The starting design is an 89-residue helical minibinder set against a RING-type domain-containing protein.

Target sequence: MLEIRPSCEHCNKALPNASKEAMICTFECTFCRDCVENLLYNICPNCGGNFTIRPIRPKNLVEKYPVSNNVVYKPVNLETHLKKIKKA

Starting binder: SMNPEEFMERFKDKFGSFIRYLAYENGMSYEEAAKMFENAFKETGGDPKKFAKKFKEVASKMTKSEIIKELAGKNAKKIEKMADEMMSS

The two are predicted to dock like this:
Amino acid sequence: MLEIRPSCEHCNKALPNASKEAMICTFECTFCRDCVENLLYNICPNCGGNFTIRPIRPKNLVEKYPVSNNVVYKPVNLETHLKKIKKA
Amino acid sequence: SMNPEEFMERFKDKFGSFIRYLAYENGMSYEEAAKMFENAFKETGGDPKKFAKKFKEVASKMTKSEIIKELAGKNAKKIEKMADEMMSS
């Protein structure tokens, strides 16, 4: 089941279920659109994959299957990330 | 079609993570870094297209990293595109 994490891993911006700003990679690492587009070059710092917009869980299902309480706050070393993607 | 305050608020909304990165690297608050860009915008006479160039200049002086300067240039191009879209609507 898709894990809907509550915040951006880099900047800790709140990303509730209904947010249109949440983006996920194939391993469900969660970042806000601003970080993905303006810092990360649309490349996940953890897996190297791309991002997609996180789907919004329907209201009736989010009550039955609530969002995750898993707060991941792990700011990216931006210089290291950018150097890595330039070599690729 | 657009007032200068609207452009600056959208800029801070869309590029907040980059502003916060520069603030962190310089030991300043987000508010202090955002004000530097607000002042740079005022220096252009509130001209969004001129601000994109000024943004690159200001951001480039806030880092010694060539790769972060390149990112600043990429974001400057996005800001120019945002300015074009807001002025043409």

Every structure and outcome here is computed from predicted models of the interface, with nothing measured.

The binder sits on the target through two helices. On helix 1, Gly16 and Ser17 hydrogen-bond to target Asp34, while Phe15, Phe18 and Tyr21 rest against target Asn38, Leu39 and Leu78. Helix 4 lays Ile67, Ile68 and Leu71 along the target helix spanning Leu78 to Lys86, with polar contacts on either side.

## Trial 1: F15M/E70Y

F15M/E70Y ranks lower than the start. The mutations remove a helix 1 aromatic ring from target Asn38 and a helix 4 salt bridge to target Lys86. The variant cannot be placed reliably on the target, so its new contacts are unknown, and either change could be responsible.

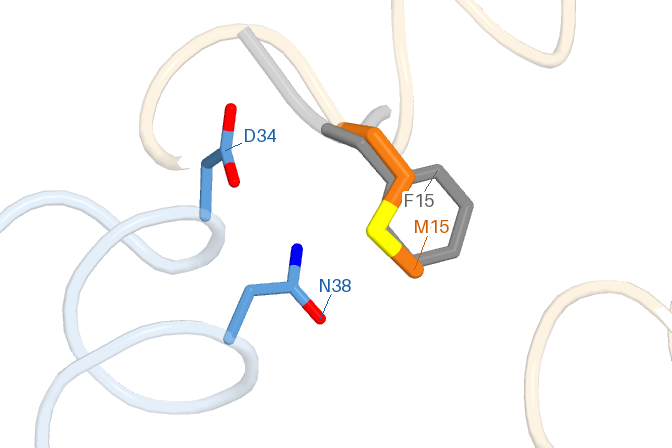
F15M near target Asp34 and Asn38, with the old side chain gray, the new one orange and target residues blue. Dashes in these pictures mark polar contacts in a single prediction; some don't hold up in repeat predictions, and the text doesn't count them.

## Trial 2: R10E/F51I

R10E/F51I ranks about level with the start and is not kept. Neither position, in helices 1 and 3, touches the target consistently before or after, which probably explains why a charge reversal and a smaller hydrophobe matter so little.

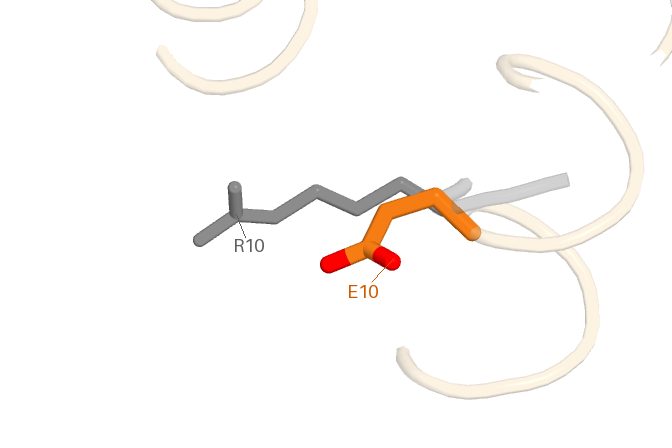
R10E, with no target residue close enough to draw.

## Trial 3: K74I/N75Y

K74I/N75Y is predicted to impair binding. On helix 4, Lys74 lies against target Tyr41 and Asn75 hydrogen-bonds to the backbone of target Asn38. With a branched hydrophobe and a large ring in their place, no dependable binding arrangement emerges.

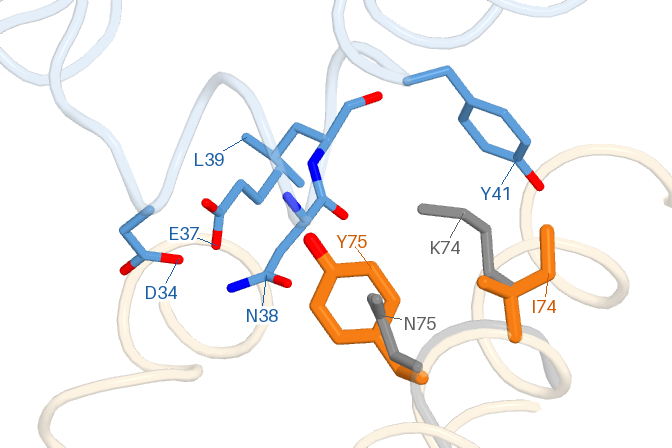
K74I/N75Y laid onto the earlier pose, near target Asn38, Leu39 and Tyr41.

## Trial 4: I67L/L71N

The calculation disfavors I67L/L71N. On helix 4, Ile67 contacts target Leu82, Lys83 and Lys86, while Leu71 covers target Leu39, Tyr41 and Leu82. A polar amide plausibly suits that greasy patch poorly, although the variant's placement is uncertain and I67L may contribute.

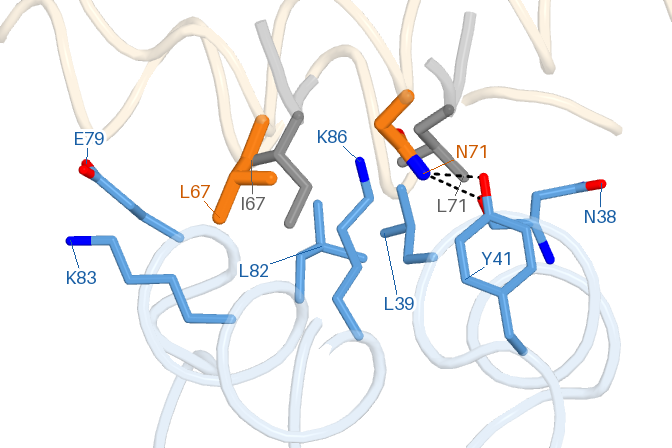
I67L/L71N beside target Leu39, Tyr41, Leu82 and Lys83.

## Trial 5: Y21D/N75K

Y21D/N75K is expected to be a weaker binder. The helix 1 ring on target Leu78 becomes a short carboxylate, and the helix 4 amide bonded to target Asn38 becomes a long cation. Charge beside a leucine is a likely cost, but the model is too uncertain to show it.

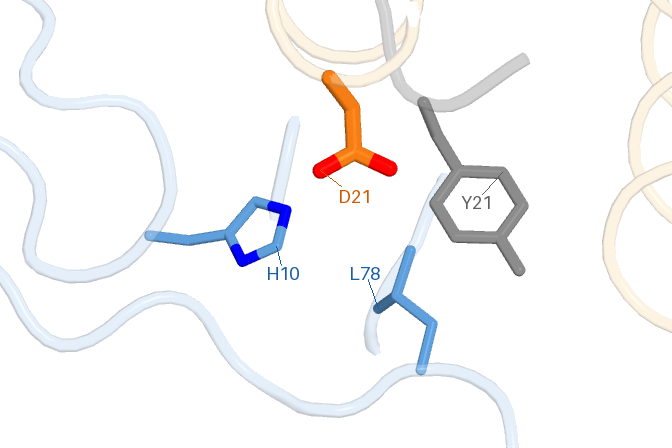
Y21D with target His10 and Leu78.

## Trial 6: D13Y/S17K

D13Y/S17K is inferior by the score. On helix 1, Asp13 only grazes target Asp34, whereas Ser17 hydrogen-bonds to it and tucks against target Cys35 and Leu39. Lysine may be too large for that close approach, though there is no trustworthy pose to check.

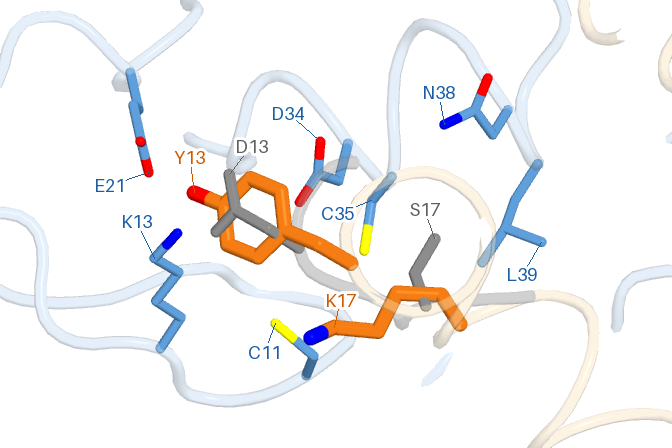
D13Y/S17K near target Lys13, Asp34, Cys35 and Leu39.

## Trial 7: E70R/K78E

E70R/K78E, two charge reversals on helix 4, ranks lower. Glu70's salt bridge to target Lys86 is no longer possible, and glutamate cannot donate the hydrogen bonds that Lys78 gives to target Asn38 and the Glu37 backbone. Where the new side chains would sit is unresolved.

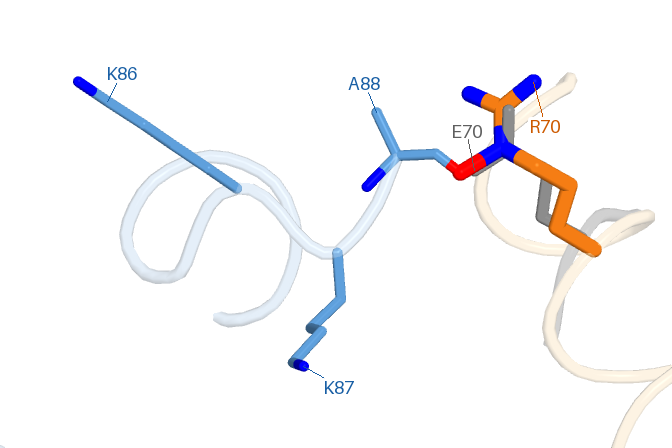
E70R beside target Lys86, Lys87 and Ala88.

## Trial 8: R20Y/E25Q

R20Y/E25Q is disfavored by the calculation. Neither original helix 1 residue has a steady partner on the target, yet the variant finds no convincing placement. The contacts do not explain this result.

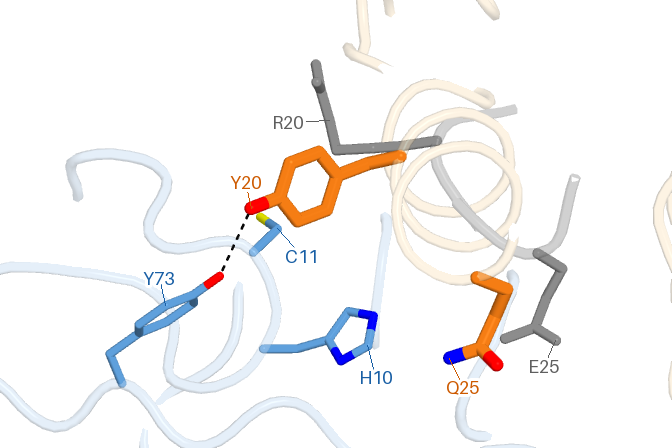
R20Y/E25Q with target His10, Cys11 and Tyr73.

## Trial 9: F15G/Y21M

F15G/Y21M is predicted to impair binding. Helix 1 gives up the rings that meet target Asn38 and Leu78, and the binder's position becomes uncertain. Lost packing surface is a reasonable explanation, but the two mutations cannot be separated.

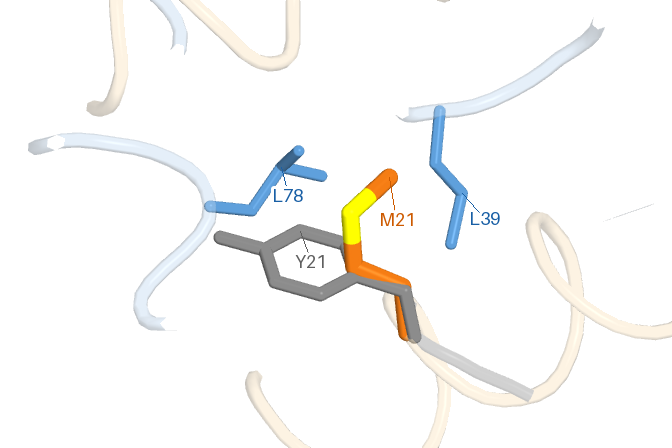
Y21M laid onto the earlier pose, near target Leu39 and Leu78.

## Trial 10: D13E/I68F

By the score, D13E/I68F is inferior, so the start remains the best design so far. D13E lengthens a helix 1 acid that brushes target Asp34, and I68F enlarges a helix 4 residue touching target Leu78. Repulsion or crowding could be at work, but no reliable pose distinguishes them.

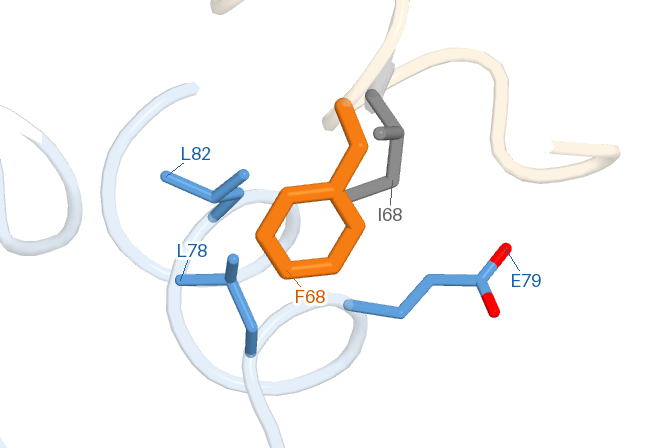
I68F laid onto the earlier pose, beside target Leu78, Glu79 and Leu82.

## Trial 11: S17G/E25Q

S17G/E25Q is expected to be a far stronger binder and becomes the best design so far. Ser17's contacts with target Asp34, Cys35 and Leu39 give way to a backbone hydrogen bond from Gly17 to target His10. Binder Asp13 gains a backbone hydrogen bond and a salt bridge with target Lys13, although it also sits near the like charge of target Asp34. Binder Phe15, Gly16 and Leu71 lose their contacts with target Asn38, Asp34 and Leu39, respectively.

Removing the serine side chain seems to let helix 1 settle toward the target's His10 loop. Gln25, farther along that helix, has no steady contact, like the glutamate before it. That makes glycine the likelier cause, but it is never tested alone.

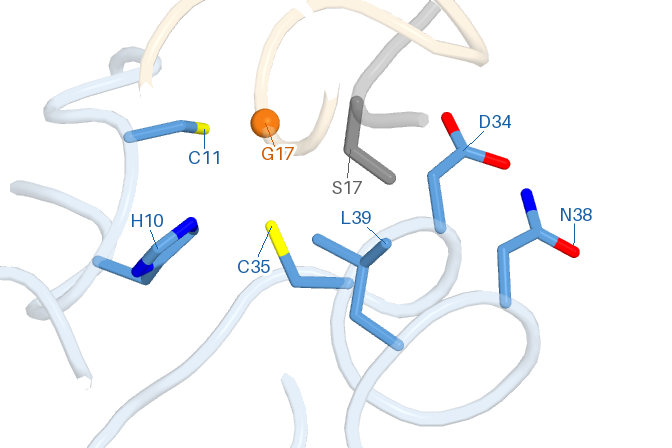
S17G among target His10, Cys11, Asp34, Cys35 and Leu39.

## Trial 12: Y21W/N75L

Y21W/N75L is predicted to improve binding, and both mutations are carried forward. On helix 1, Trp21 keeps tyrosine's contacts with target Asn77 and Leu78 using a broader ring. On helix 4, Asn75 by now only skims target Asn38 and Leu39, whereas Leu75 rests against Asn38. Better packing at either site may outweigh the lost contact between binder Ile67 and target Lys86.

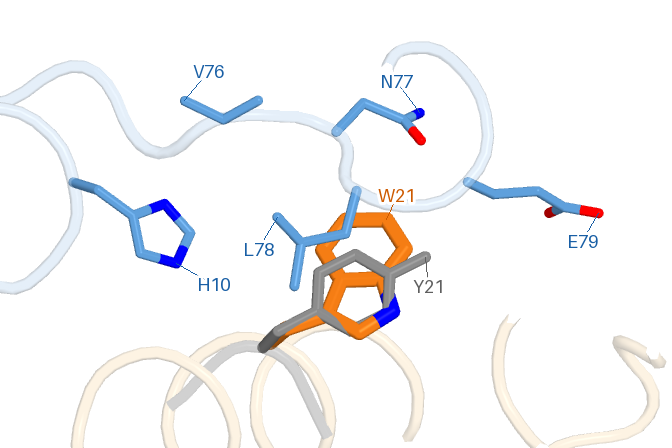
Y21W with target His10, Val76, Asn77 and Leu78.

## Trial 13: R20W/L71F

R20W/L71F ranks far lower than the best design so far. On helix 1, Trp20 retains arginine's hydrogen bond to the target Cys11 backbone and adds packing there. On helix 4, Phe71 keeps target Tyr41 and Leu82 and also reaches Leu39 and Leu78. Binder Phe15 and Phe18 gain contacts, while Ile67 loses target Glu79. The mostly richer contacts do not explain the drop; strain from the larger rings is one possibility.

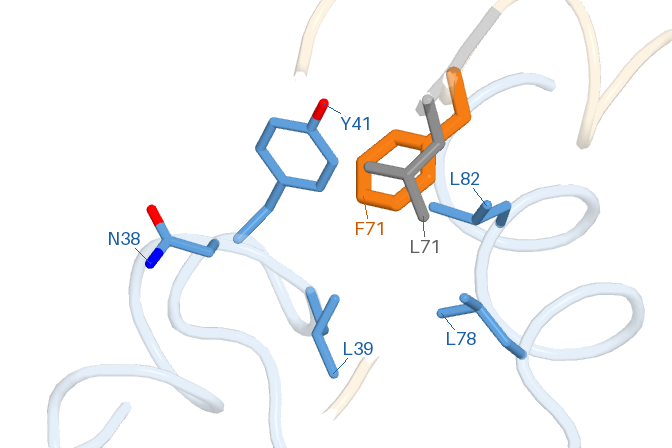
L71F among target Leu39, Tyr41, Leu78 and Leu82.

## Trial 14: E70D/L75D

The calculation strongly disfavors E70D/L75D. On helix 4, the acid paired with target Lys86 is shortened, and the leucine against target Asn38 becomes charged. Stripping water from a carboxylate at a packing site could be costly, though the variant has no dependable pose to confirm it.

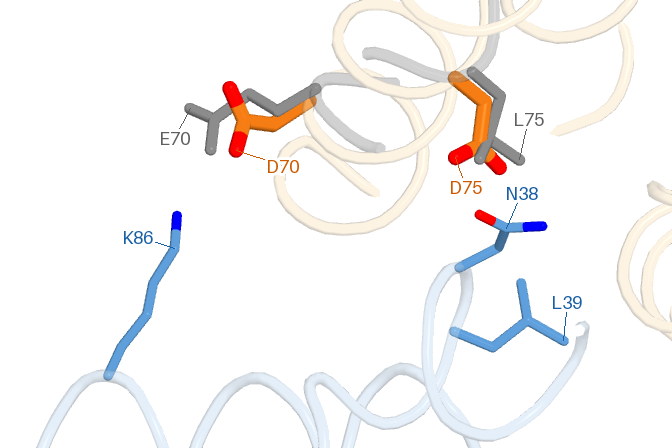
E70D/L75D near target Asn38, Leu39 and Lys86.

## Trial 15: F18M/E70D

F18M/E70D leaves the ranking essentially unchanged and is not kept. On helix 1, Met18 covers target Leu39 as phenylalanine does. Asp70 loses the salt bridge to target Lys86, while binder loop residue Ser65 gains packing against target Glu79. The bridge looks dispensable here, which points to L75D as the main liability in the previous trial.

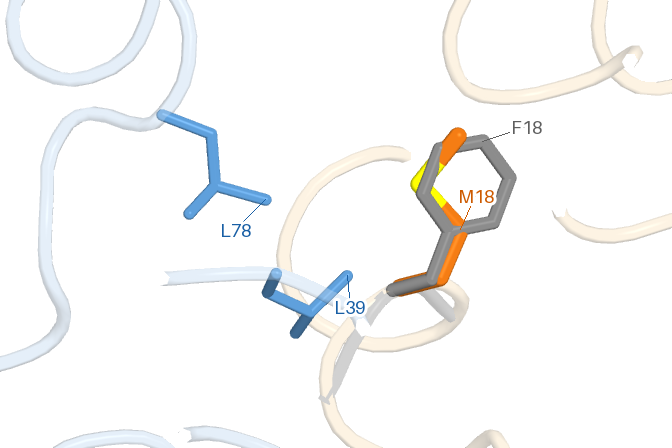
F18M beside target Leu39 and Leu78.

## Trial 16: I67W/K78I

I67W/K78I, both on helix 4, is expected to be a much weaker binder. Trp67 keeps target Glu79, Leu82 and Lys83 and adds Lys86, but Ile78 cannot replace lysine's hydrogen bond and hardly reaches target Asn38. Binder Lys74 gains contact with target Tyr41, while Asp13 loses its backbone bond to target Lys13. The extra packing apparently fails to repay the lost hydrogen bonds.

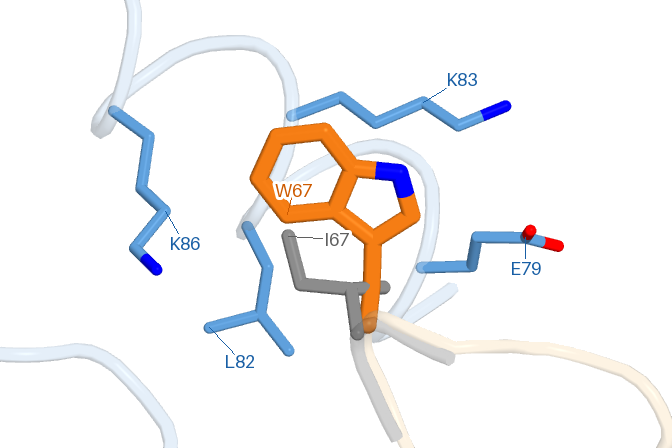
I67W with target Glu79, Leu82, Lys83 and Lys86.

## Trial 17: W21N/L75Y

W21N/L75Y is far inferior by the score. A small amide replaces the ring on target Asn77 and Leu78, a bulky ring replaces the leucine on target Asn38, and placement becomes unreliable. Both echo earlier setbacks involving a nonaromatic residue at binder position 21 or tyrosine at 75, so either could be responsible.

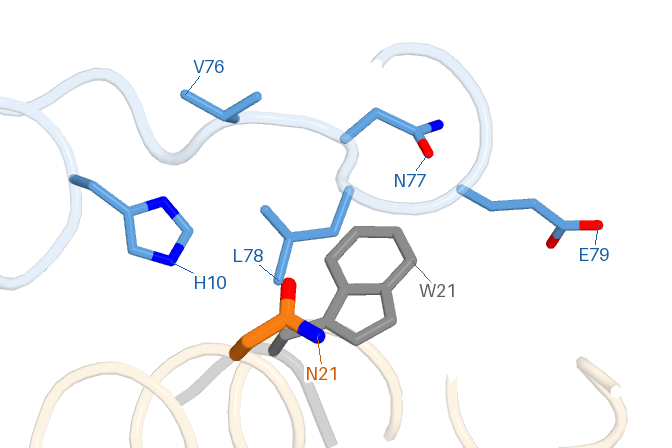
W21N near target Val76, Asn77 and Leu78.

## Trial 18: I68L/E70W

I68L/E70W ranks about the same as the best design so far and is not adopted. On helix 4, Leu68 preserves isoleucine's contacts with target Leu78 and Glu79. Trp70 exchanges the salt bridge to target Lys86 for packing against Tyr41, and binder Trp21 picks up target Val76. The gains and loss appear to balance.

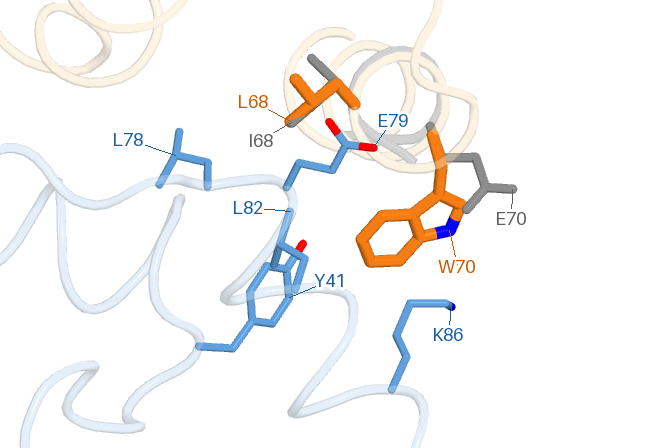
I68L/E70W with target Tyr41, Leu78, Glu79 and Lys86.

## What this target wants

The best design overall comes from trial 12 and carries S17G/Y21W/E25Q/N75L. It ranks far higher than the start, with a confidently predicted interface.

Final binder: SMNPEEFMERFKDKFGGFIRWLAYQNGMSYEEAAKMFENAFKETGGDPKKFAKKFKEVASKMTKSEIIKELAGKLAKKIEKMADEMMSS

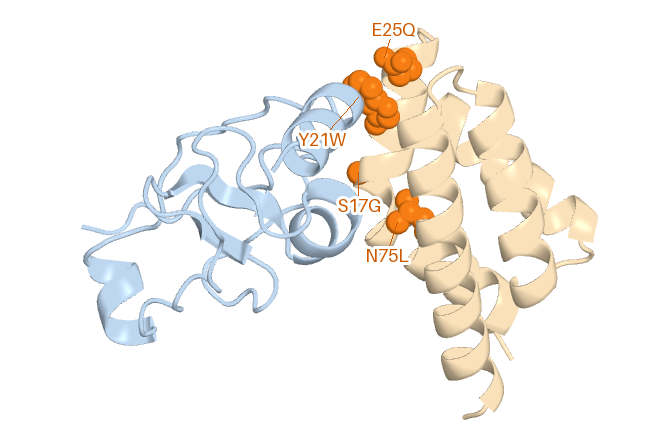
The final complex, with the target pale blue, the binder pale orange and side chains changed by S17G/Y21W/E25Q/N75L as orange spheres.

The predictions favor a helix 1 that lies close to the target's His10 loop, with glycine at 17 and with Asp13 and Arg20 bonding to target Lys13 and Cys11. Binder Lys14 pairs with target Asp34. Position 18 suits a hydrophobe, phenylalanine or methionine, on target Leu39, and position 21 suits a large aromatic over target Asn77 and Leu78.

On helix 4, they favor medium aliphatic side chains at 67, 68 and 71, covering target Tyr41 and the helix around Leu82, and leucine at 75 against target Asn38. Binder Ser65 and Lys78 flank these with hydrogen bonds to target Glu79 and Asn38, while position 70 tolerates some variety.

Variants with lysine at 17, no ring at 21, aromatics at 67, 68, 71 or 75, asparagine at 71, charge at 75 or loss of Lys78 all rank lower. Because the mutations come in pairs, each is an inferred feature to avoid. Extra contacts alone do not ensure better predicted binding.